The target is an ArsR family transcriptional regulator from Archaea.

Target sequence: MKESYVMKFDSRDMQVVEILRSLGVPRKVSNMLAYLANVEEATSRDIERGSDLRQPEVSIALRTLRKHNWIEESVRRNDGTGRPVKVYRLKASIDEILKYYEEEKLKEANRAMERIQKLRALLSQSESS

Starting antibody Fv, numbered sequentially along each chain: VH: QVQLQQSGPRLVRPSQTLSLTCAISGDSLTKRDIFWSWIRQSPSRGLEWLGRTNRYDSDQNYYAVSVKSRITVNPDTSRNQFTLQLNSVTPEDTALYYCARGALTDSGGIRFSYWGQGTLVTVSS VL: QSALTQPASVSGSPGQSITISCTGTSSDIGRYDSVSWYQQHPDKAPKVLLYDVSTRPSGVSSRFSGSKSGNTASLTISGLQAEDQADYHCSSYADNNQVVFGGGTKLTVL

Co-folded model of the target and the binder:
Amino acid sequence: MKESYVMKFDSRDMQVVEILRSLGVPRKVSNMLAYLANVEEATSRDIERGSDLRQPEVSIALRTLRKHNWIEESVRRNDGTGRPVKVYRLKASIDEILKYYEEEKLKEANRAMERIQKLRALLSQSESS
Amino acid sequence: QVQLQQSGPRLVRPSQTLSLTCAISGDSLTKRDIFWSWIRQSPSRGLEWLGRTNRYDSDQNYYAVSVKSRITVNPDTSRNQFTLQLNSVTPEDTALYYCARGALTDSGGIRFSYWGQGTLVTVSS
Amino acid sequence: QSALTQPASVSGSPGQSITISCTGTSSDIGRYDSVSWYQQHPDKAPKVLLYDVSTRPSGVSSRFSGSKSGNTASLTISGLQAEDQADYHCSSYADNNQVVFGGGTKLTVL
Repeated sequence: MKESYVMKFDSRDMQVVEILRSLGVPRKVSNMLAYLANVEEATSRDIERGSDLRQPEVSIALRTLRKHNWIEESVRRNDGTGRPVKVYRLKASIDEILKYYEEEKLKEANRAMERIQKLRALLSQSESS
Repeated sequence: QVQLQQSGPRLVRPSQTLSLTCAISGDSLTKRDIFWSWIRQSPSRGLEWLGRTNRYDSDQNYYAVSVKSRITVNPDTSRNQFTLQLNSVTPEDTALYYCARGALTDSGGIRFSYWGQGTLVTVSS
Repeated sequence: QSALTQPASVSGSPGQSITISCTGTSSDIGRYDSVSWYQQHPDKAPKVLLYDVSTRPSGVSSRFSGSKSGNTASLTISGLQAEDQADYHCSSYADNNQVVFGGGTKLTVL
């Protein structure tokens, strides 16, 4: 289990990123998902450093995960100034996230198969008449 | 409508601290995905980004490497304004200073659509 | 700091198309799609023309277009008009959370 401070991706983490990207997941989201899957929680600064993203890219990826309701955020006061720091963690498991992408790919495939079936029916009608 | 109003001195002596204020109307300093920035312009350097806020997720600011050791950007949510402090100025800091509202873009960049009126600061003995 | 390289000046006649280049490195332009372009008339603050390489905000003429190849971004102004005479600046959000600008290009409309 990896710690939440500055963590580097190992070969397994890189495989996760590559597979996500091959499914059409943007780099920002792929890197964030791979990072958050390995830590209990992280600040935006932790994610920025650990997933090799610029701060605005972290903001975009967080927006995406938030829309999917895949993360939860809380506040932590540990800087001595009384200003809270936002902390993020995956609410969804990586398997649940992958099932989402699987379902999206199946929907696309099914729509394509429906168009093929319609075309086959139309072309068979012209032969039988 | 978003407006940025700058204030501060136009003449600063070498080694002193340059302080400028940017007051925001028509928007909030703490708005998500908005990065409040200072940018300066001189004939020799053109436009030069100095630093920006990141108020929603944390209070960590980001600064240009060239001024990182001398700069502070201070947000003040109660007055809906933010300040620039640039320490130990030299004549090379003479420039037209702008504050700007930077919005997060879909590609993970920042676009600066709203600018203050500019303040020409001269650093001279 | 890596400044982006722009030509110091370009010129064109009304109705022509001109292109202004903005060259950096992989750390500022090549790896990212965050290039912006700003137009600046004398004594005015810069005005954003394009962001994210090629996206026009509302109210910006379709005569302004942008592209990127490798480490070089380009602003193209078609149907050149007298009011296009201005300074043009490119910018990118780079590695290490640095915002970088080019040196600026003065466009003269002949």

All structures and binding changes described here were computed by a model, and none was measured.

The first mutant combined heavy Gly108→Arg and Ile110→Pro in CDR-H3 and was predicted to bind worse than its parent, the starting design. Gly108 had made a backbone hydrogen bond to target Arg54, and Ile110 had rested against target Pro56. The mutant could not be placed reliably, but either mutation may have distorted the loop.

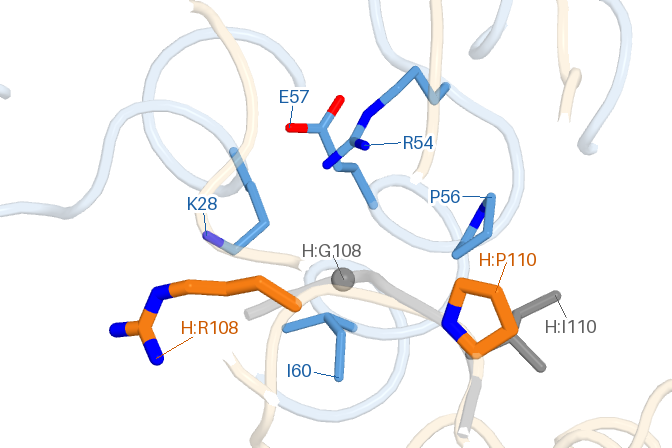
Heavy Gly108→Arg and Ile110→Pro overlaid on the parent's pose, with old side chains gray, new ones orange and target residues, including Arg54 and Pro56, blue. Here and below, any dashes link polar atoms that lie close in one sampled model; only those that persist from model to model count as bonds in the text.

With light Tyr93→Arg and Ala94→Arg in CDR-L3, the modelled interface deteriorated. Tyr93 had lain against target Arg54 and Pro56, its backbone hydrogen-bonded to Arg54, which Ala94 only grazed. No dependable pose emerged, though repulsion between the added arginines and Arg54 is plausible.

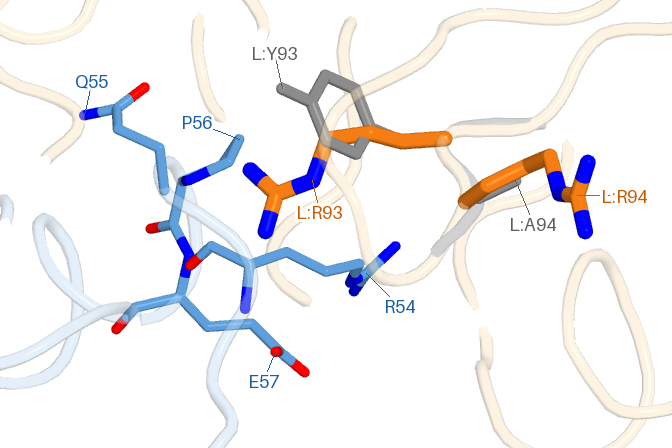
Light Tyr93→Arg and Ala94→Arg on the parent's pose, near target Arg54 and Pro56.

Heavy Phe35→Tyr in CDR-H1 improved the modelled interface, and this mutant became the parent. The ring still packed against target Gln55, and the residue now hydrogen-bonded to Gln55 and Ser59. The added hydroxyl probably helped by satisfying polar neighbours without sacrificing packing.

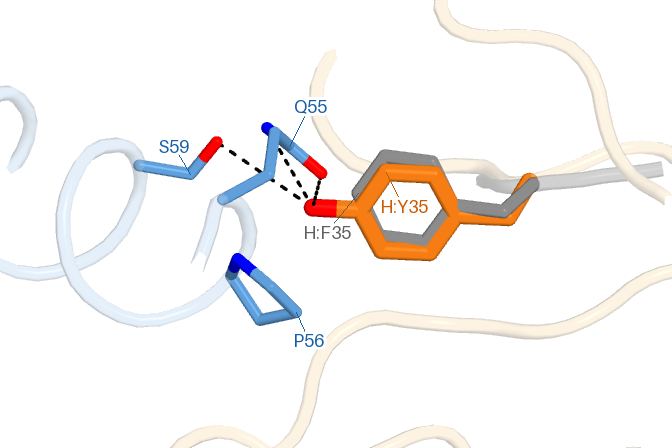
Heavy Phe35→Tyr beside target Gln55, Pro56 and Ser59.

Heavy Arg32→Lys with the reversal Tyr35→Phe, both in CDR-H1, was predicted to bind far worse. Arg32 had packed against target Arg66 despite their like charges, and the reversal removed the hydroxyl serving target Gln55 and Ser59. Without a trustworthy pose, the lysine's part remained unclear.

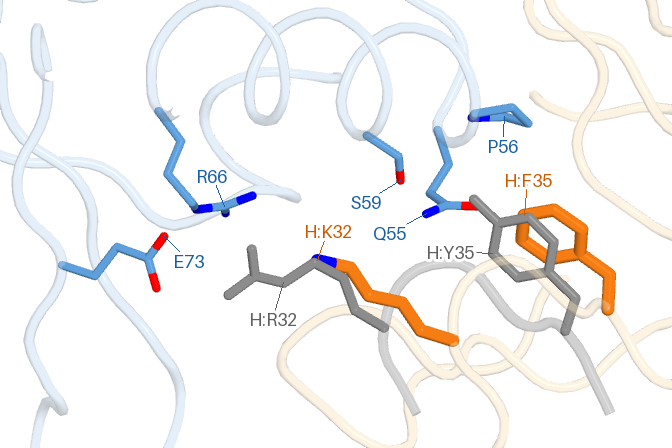
Heavy Tyr35→Phe and Arg32→Lys with target Gln55, Ser59 and Arg66.

Pairing heavy Tyr35→Gln with Asp59→Ser in CDR-H2 made binding much less likely, by the model. Asp59 had only brushed target Arg83, so losing the tyrosine's contacts with target Gln55 and Ser59 seems the likelier cause, although the mutant's own contacts were unresolved.

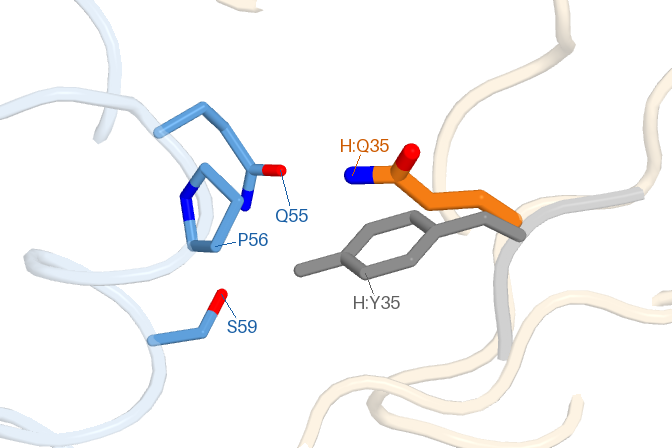
Heavy Tyr35→Gln superimposed on the parent's pose, near target Gln55 and Ser59.

The modelled interface deteriorated sharply with heavy Arg32→Glu in CDR-H1 and Arg52→Trp in CDR-H2. Glutamate should in principle suit nearby target Arg66, but bulky tryptophan replaced an arginine that had hydrogen-bonded to target Gln55. No reliable structure showed which mutation mattered.

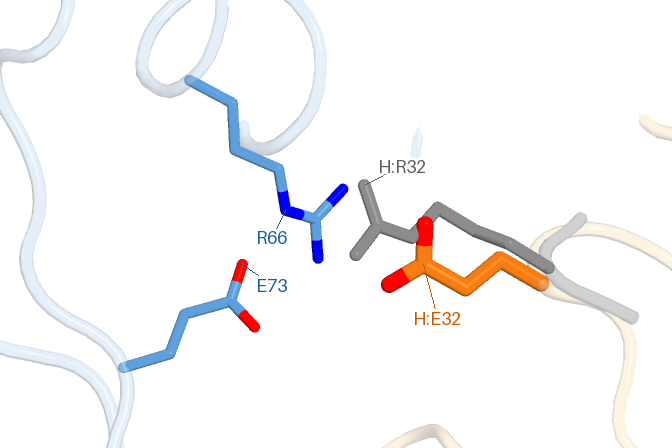
Heavy Arg32→Glu on the parent's pose, beside target Arg66 and Glu73.

Heavy Arg52→Met together with light Tyr32→Leu in CDR-L1 was predicted to bind much worse. Methionine cannot donate the hydrogen bond that Arg52 had made to target Gln55, and leucine lacks the flat ring that had lain against target Arg54. Either loss could explain why the model found no convincing pose.

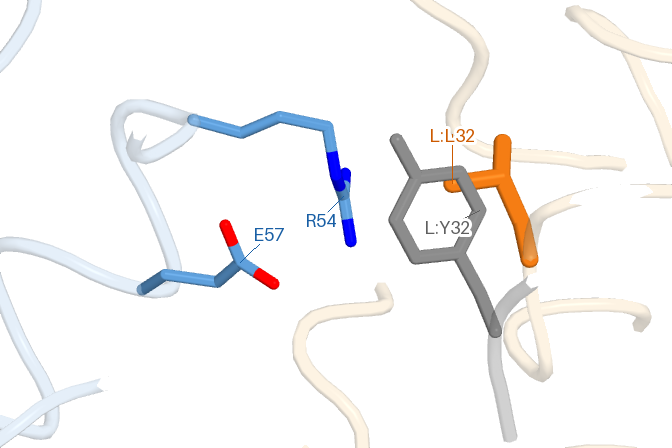
Light Tyr32→Leu near target Arg54 and Glu57.

A mutant carrying heavy Gly108→Arg and light Tyr93→Leu was far less likely to bind, by the model. In this parent, Gly108 skimmed target Arg54, Pro56 and Ile60, while Tyr93 packed against Arg54 and Pro56. Crowding and lost aromatic contact were both possible, but the new arrangement was uncertain.

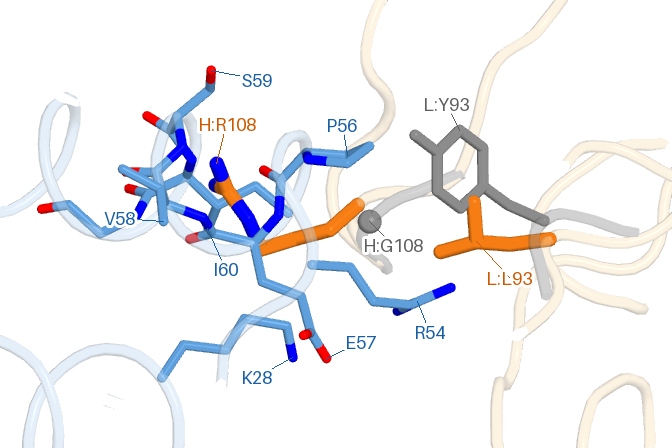
Light Tyr93→Leu and heavy Gly108→Arg overlaid on the parent's pose, near target Arg54, Pro56 and Ile60.

Heavy Leu104→Pro with Gly108→Arg, both in CDR-H3, greatly worsened predicted binding. Leu104 had covered target Pro56, Ser59 and Ile60 on a helix. Proline reaches less far and restricts the backbone, but with no settled pose its effect could not be separated from the arginine's.

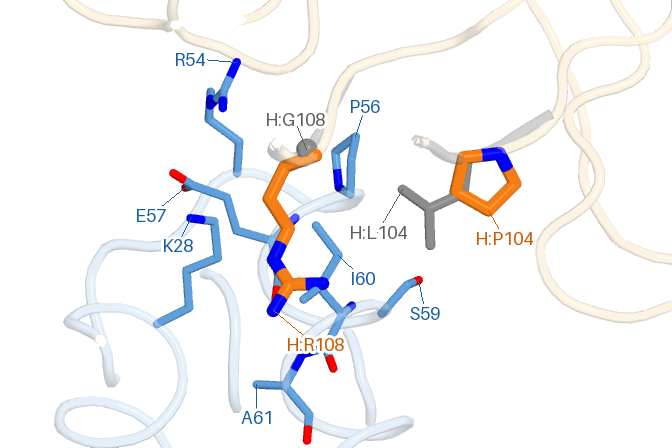
Heavy Gly108→Arg and Leu104→Pro on the parent's pose, by target Pro56, Ser59 and Ile60.

After heavy Asp57→Glu in CDR-H2 and Gly108→Phe, the modelled interface deteriorated. Position 57 exchanged a salt bridge to target Arg66 and a hydrogen bond to Tyr88 for a salt bridge to Arg83. Phe108 packed against target Lys28, Pro56, Glu57 and Ile60, and its backbone bonded to Arg54. However, the pose shifted, and heavy Arg32 and Tyr35 lost their packing, so local gains may have been paid for elsewhere.

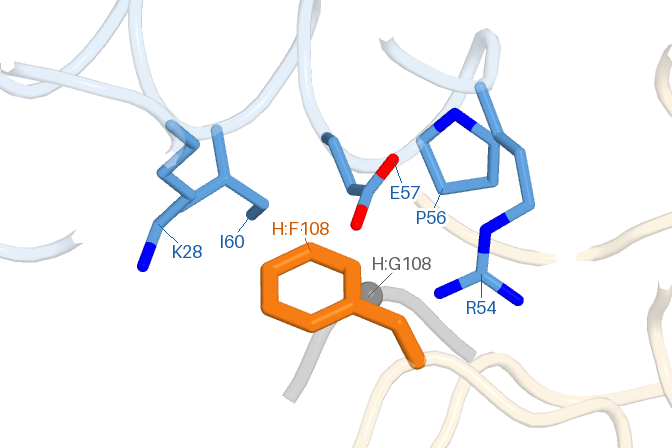
Heavy Gly108→Phe among target Lys28, Pro56, Glu57 and Ile60.

Heavy Asn54→Thr in CDR-H2 plus light Tyr93→Gln was predicted to bind worse. Heavy position 54 made little contact in either form. Gln93 merely grazed target Pro56, giving up the tyrosine's packing and backbone bond to target Arg54, and light Asn97 lost its hydrogen bond to target Glu48. New heavy-chain contacts with Gln55 and Pro56 apparently did not compensate.

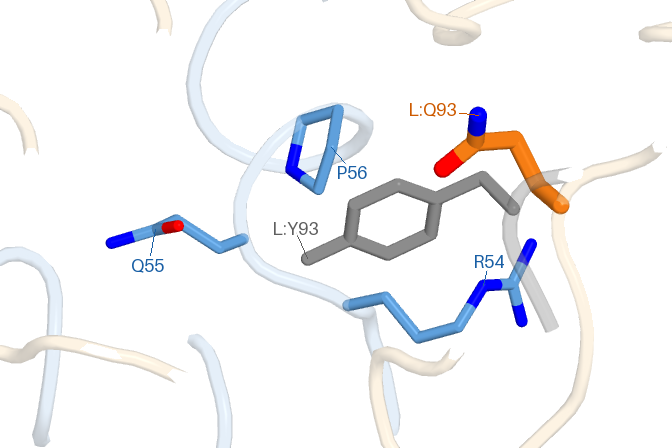
Light Tyr93→Gln beside target Arg54, Gln55 and Pro56.

Binding became far less likely, by the model, with heavy Tyr56→Arg in CDR-H2 and light Tyr32→Phe. These tyrosines had rested on target Lys86 and Arg54, respectively. Since phenylalanine keeps the ring, positive charge beside Lys86 is the more obvious suspect, but no firm pose supported that inference.

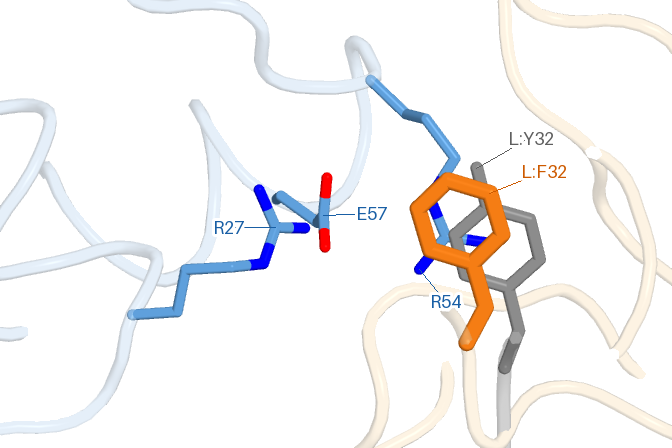
Light Tyr32→Phe with target Arg27, Arg54 and Glu57.

Heavy Gly108→Arg alone was predicted to bind far worse, and so could have accounted for the earlier double mutants containing it. Its placement was unreliable. Glycine had sat close to target Arg54, Pro56 and Ile60, where a long, positive side chain may be both cramped and repelled.

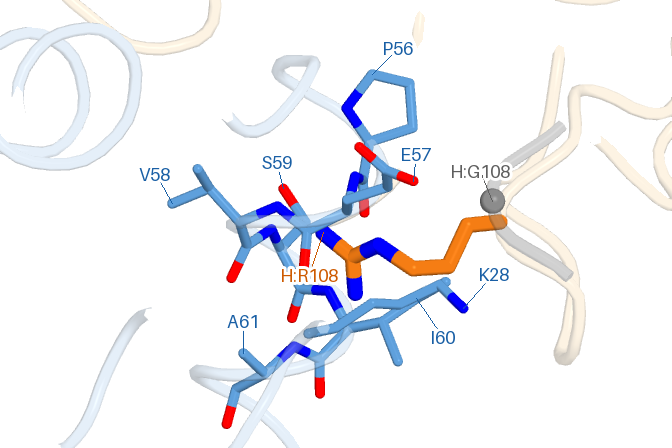
Heavy Gly108→Arg superimposed on the parent's pose, near target Lys28, Pro56 and Ile60.

With heavy Arg55→Ala in CDR-H2 and Leu104→Phe, the modelled interface improved greatly, and both mutations passed into the parent. Ala55 only brushed target Pro84 but removed a positive charge near target Arg83. Heavy Thr53 gained a hydrogen bond to Arg83, and heavy Asp57 engaged target Lys86. Phe104 kept the packing on target Pro56 and Ser59 and traded Ile60 for Gln55, while heavy Tyr35 lost its contacts there. Relieved repulsion and broader aromatic packing may both have contributed, as neither mutation was tested alone.

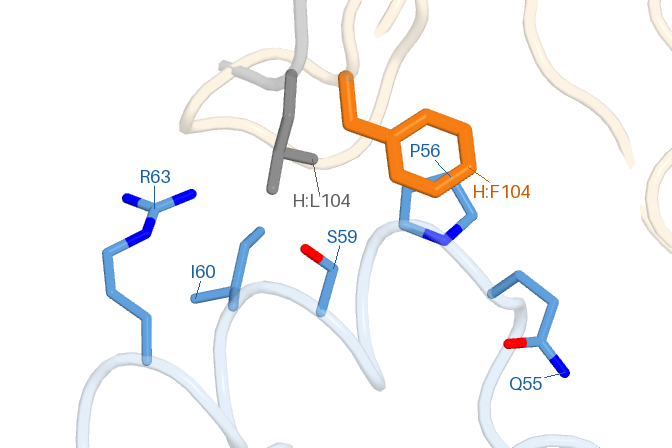
Heavy Leu104→Phe against target Gln55, Pro56 and Ser59.

Heavy Asp57→Glu combined with Asp106→Lys in CDR-H3 was predicted to bind worse. Glu57 stayed against target Lys86 but hydrogen-bonded to Ser44 and Tyr88 instead of the Lys86 backbone. Lys106 forfeited a salt bridge to target Arg63, which heavy Asp33 picked up. Heavy Ser58 and Asp59 also lost hydrogen bonds, so the cost may have come from either loop.

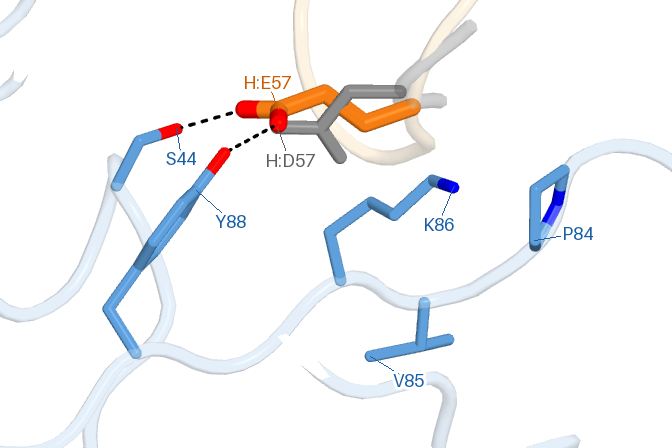
Heavy Asp57→Glu near target Ser44, Lys86 and Tyr88.

Heavy Asp59→Glu with light Ser34→Gly in CDR-L1 was more likely to bind, by the model, and became the parent. Glu59 kept hydrogen bonds to target Thr43 and, through its backbone, Arg45. Its packing extended from Arg45 and Val85 to Thr43, but the salt bridge with Arg45 and the bond to that residue's backbone disappeared. Light position 34 lost only a glancing contact with target Arg54. These contacts do not clearly explain the gain.

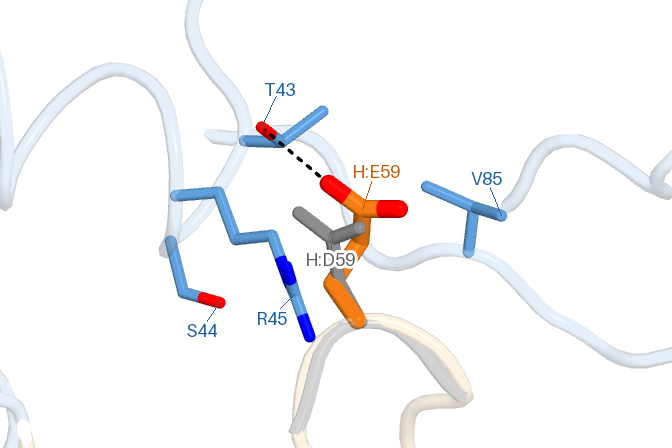
Heavy Asp59→Glu beside target Thr43, Arg45 and Val85.

Heavy Gln60→Ser in CDR-H2 and light Tyr32→Asp made the modelled interface deteriorate severely. The shorter serine still hydrogen-bonded to target Gln55 but lost its packing there and the bond to Ser44, and neighbouring residues lost contacts with target Arg83 and Glu73. Asp32 replaced ring packing on target Arg54 with a salt bridge, yet lay near negatively charged target Glu57, which may have offset that attraction.

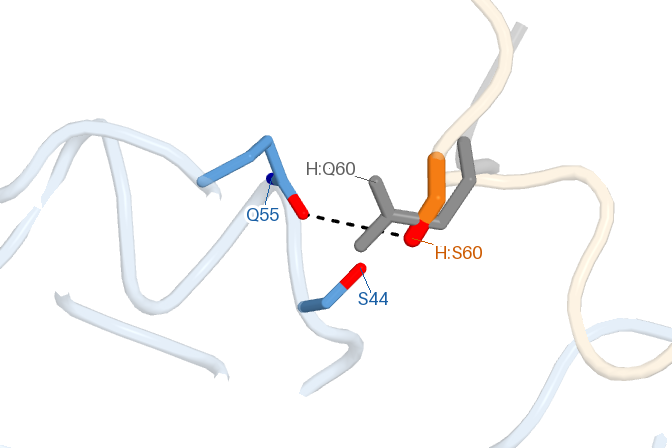
Heavy Gln60→Ser with target Ser44 and Gln55.

The best design overall carried heavy Phe35→Tyr, Arg55→Ala, Asp59→Glu and Leu104→Phe, plus light Ser34→Gly. It was predicted to bind far better than the start, with a confidently modelled interface.

Final sequence: VH: QVQLQQSGPRLVRPSQTLSLTCAISGDSLTKRDIYWSWIRQSPSRGLEWLGRTNAYDSEQNYYAVSVKSRITVNPDTSRNQFTLQLNSVTPEDTALYYCARGAFTDSGGIRFSYWGQGTLVTVSS VL: QSALTQPASVSGSPGQSITISCTGTSSDIGRYDGVSWYQQHPDKAPKVLLYDVSTRPSGVSSRFSGSKSGNTASLTISGLQAEDQADYHCSSYADNNQVVFGGGTKLTVL

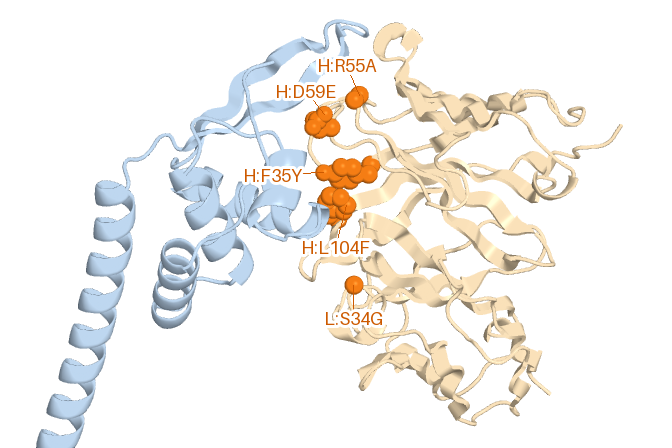
The final complex, with the target pale blue, the binder pale orange and side chains differing from the start as orange spheres.

The predictions favor aromatic side chains around target Arg54, Gln55 and Pro56, supplied by light Tyr32 and Tyr93 and heavy Tyr62 and Phe104, with hydrogen bonds from heavy Gln60 and light Asn97. Tyrosine was preferred at heavy 35, although its contacts did not persist. In CDR-H2, they favor a small, neutral residue at 55, Tyr56 and Asp57 against target Lys86, and Glu59 against target Thr43 and Arg45. In CDR-H3, they favor glycine at 108 and an acid at 106 facing target Arg63.

They disfavor adding positive charge near this basic surface, putting bulk at heavy 108 or prolines at heavy 104 and 110, and removing the light-chain rings. Only the preferences at heavy 35 and 108 were tested by single mutations, and the rest are inferred from paired mutations or modelled contacts.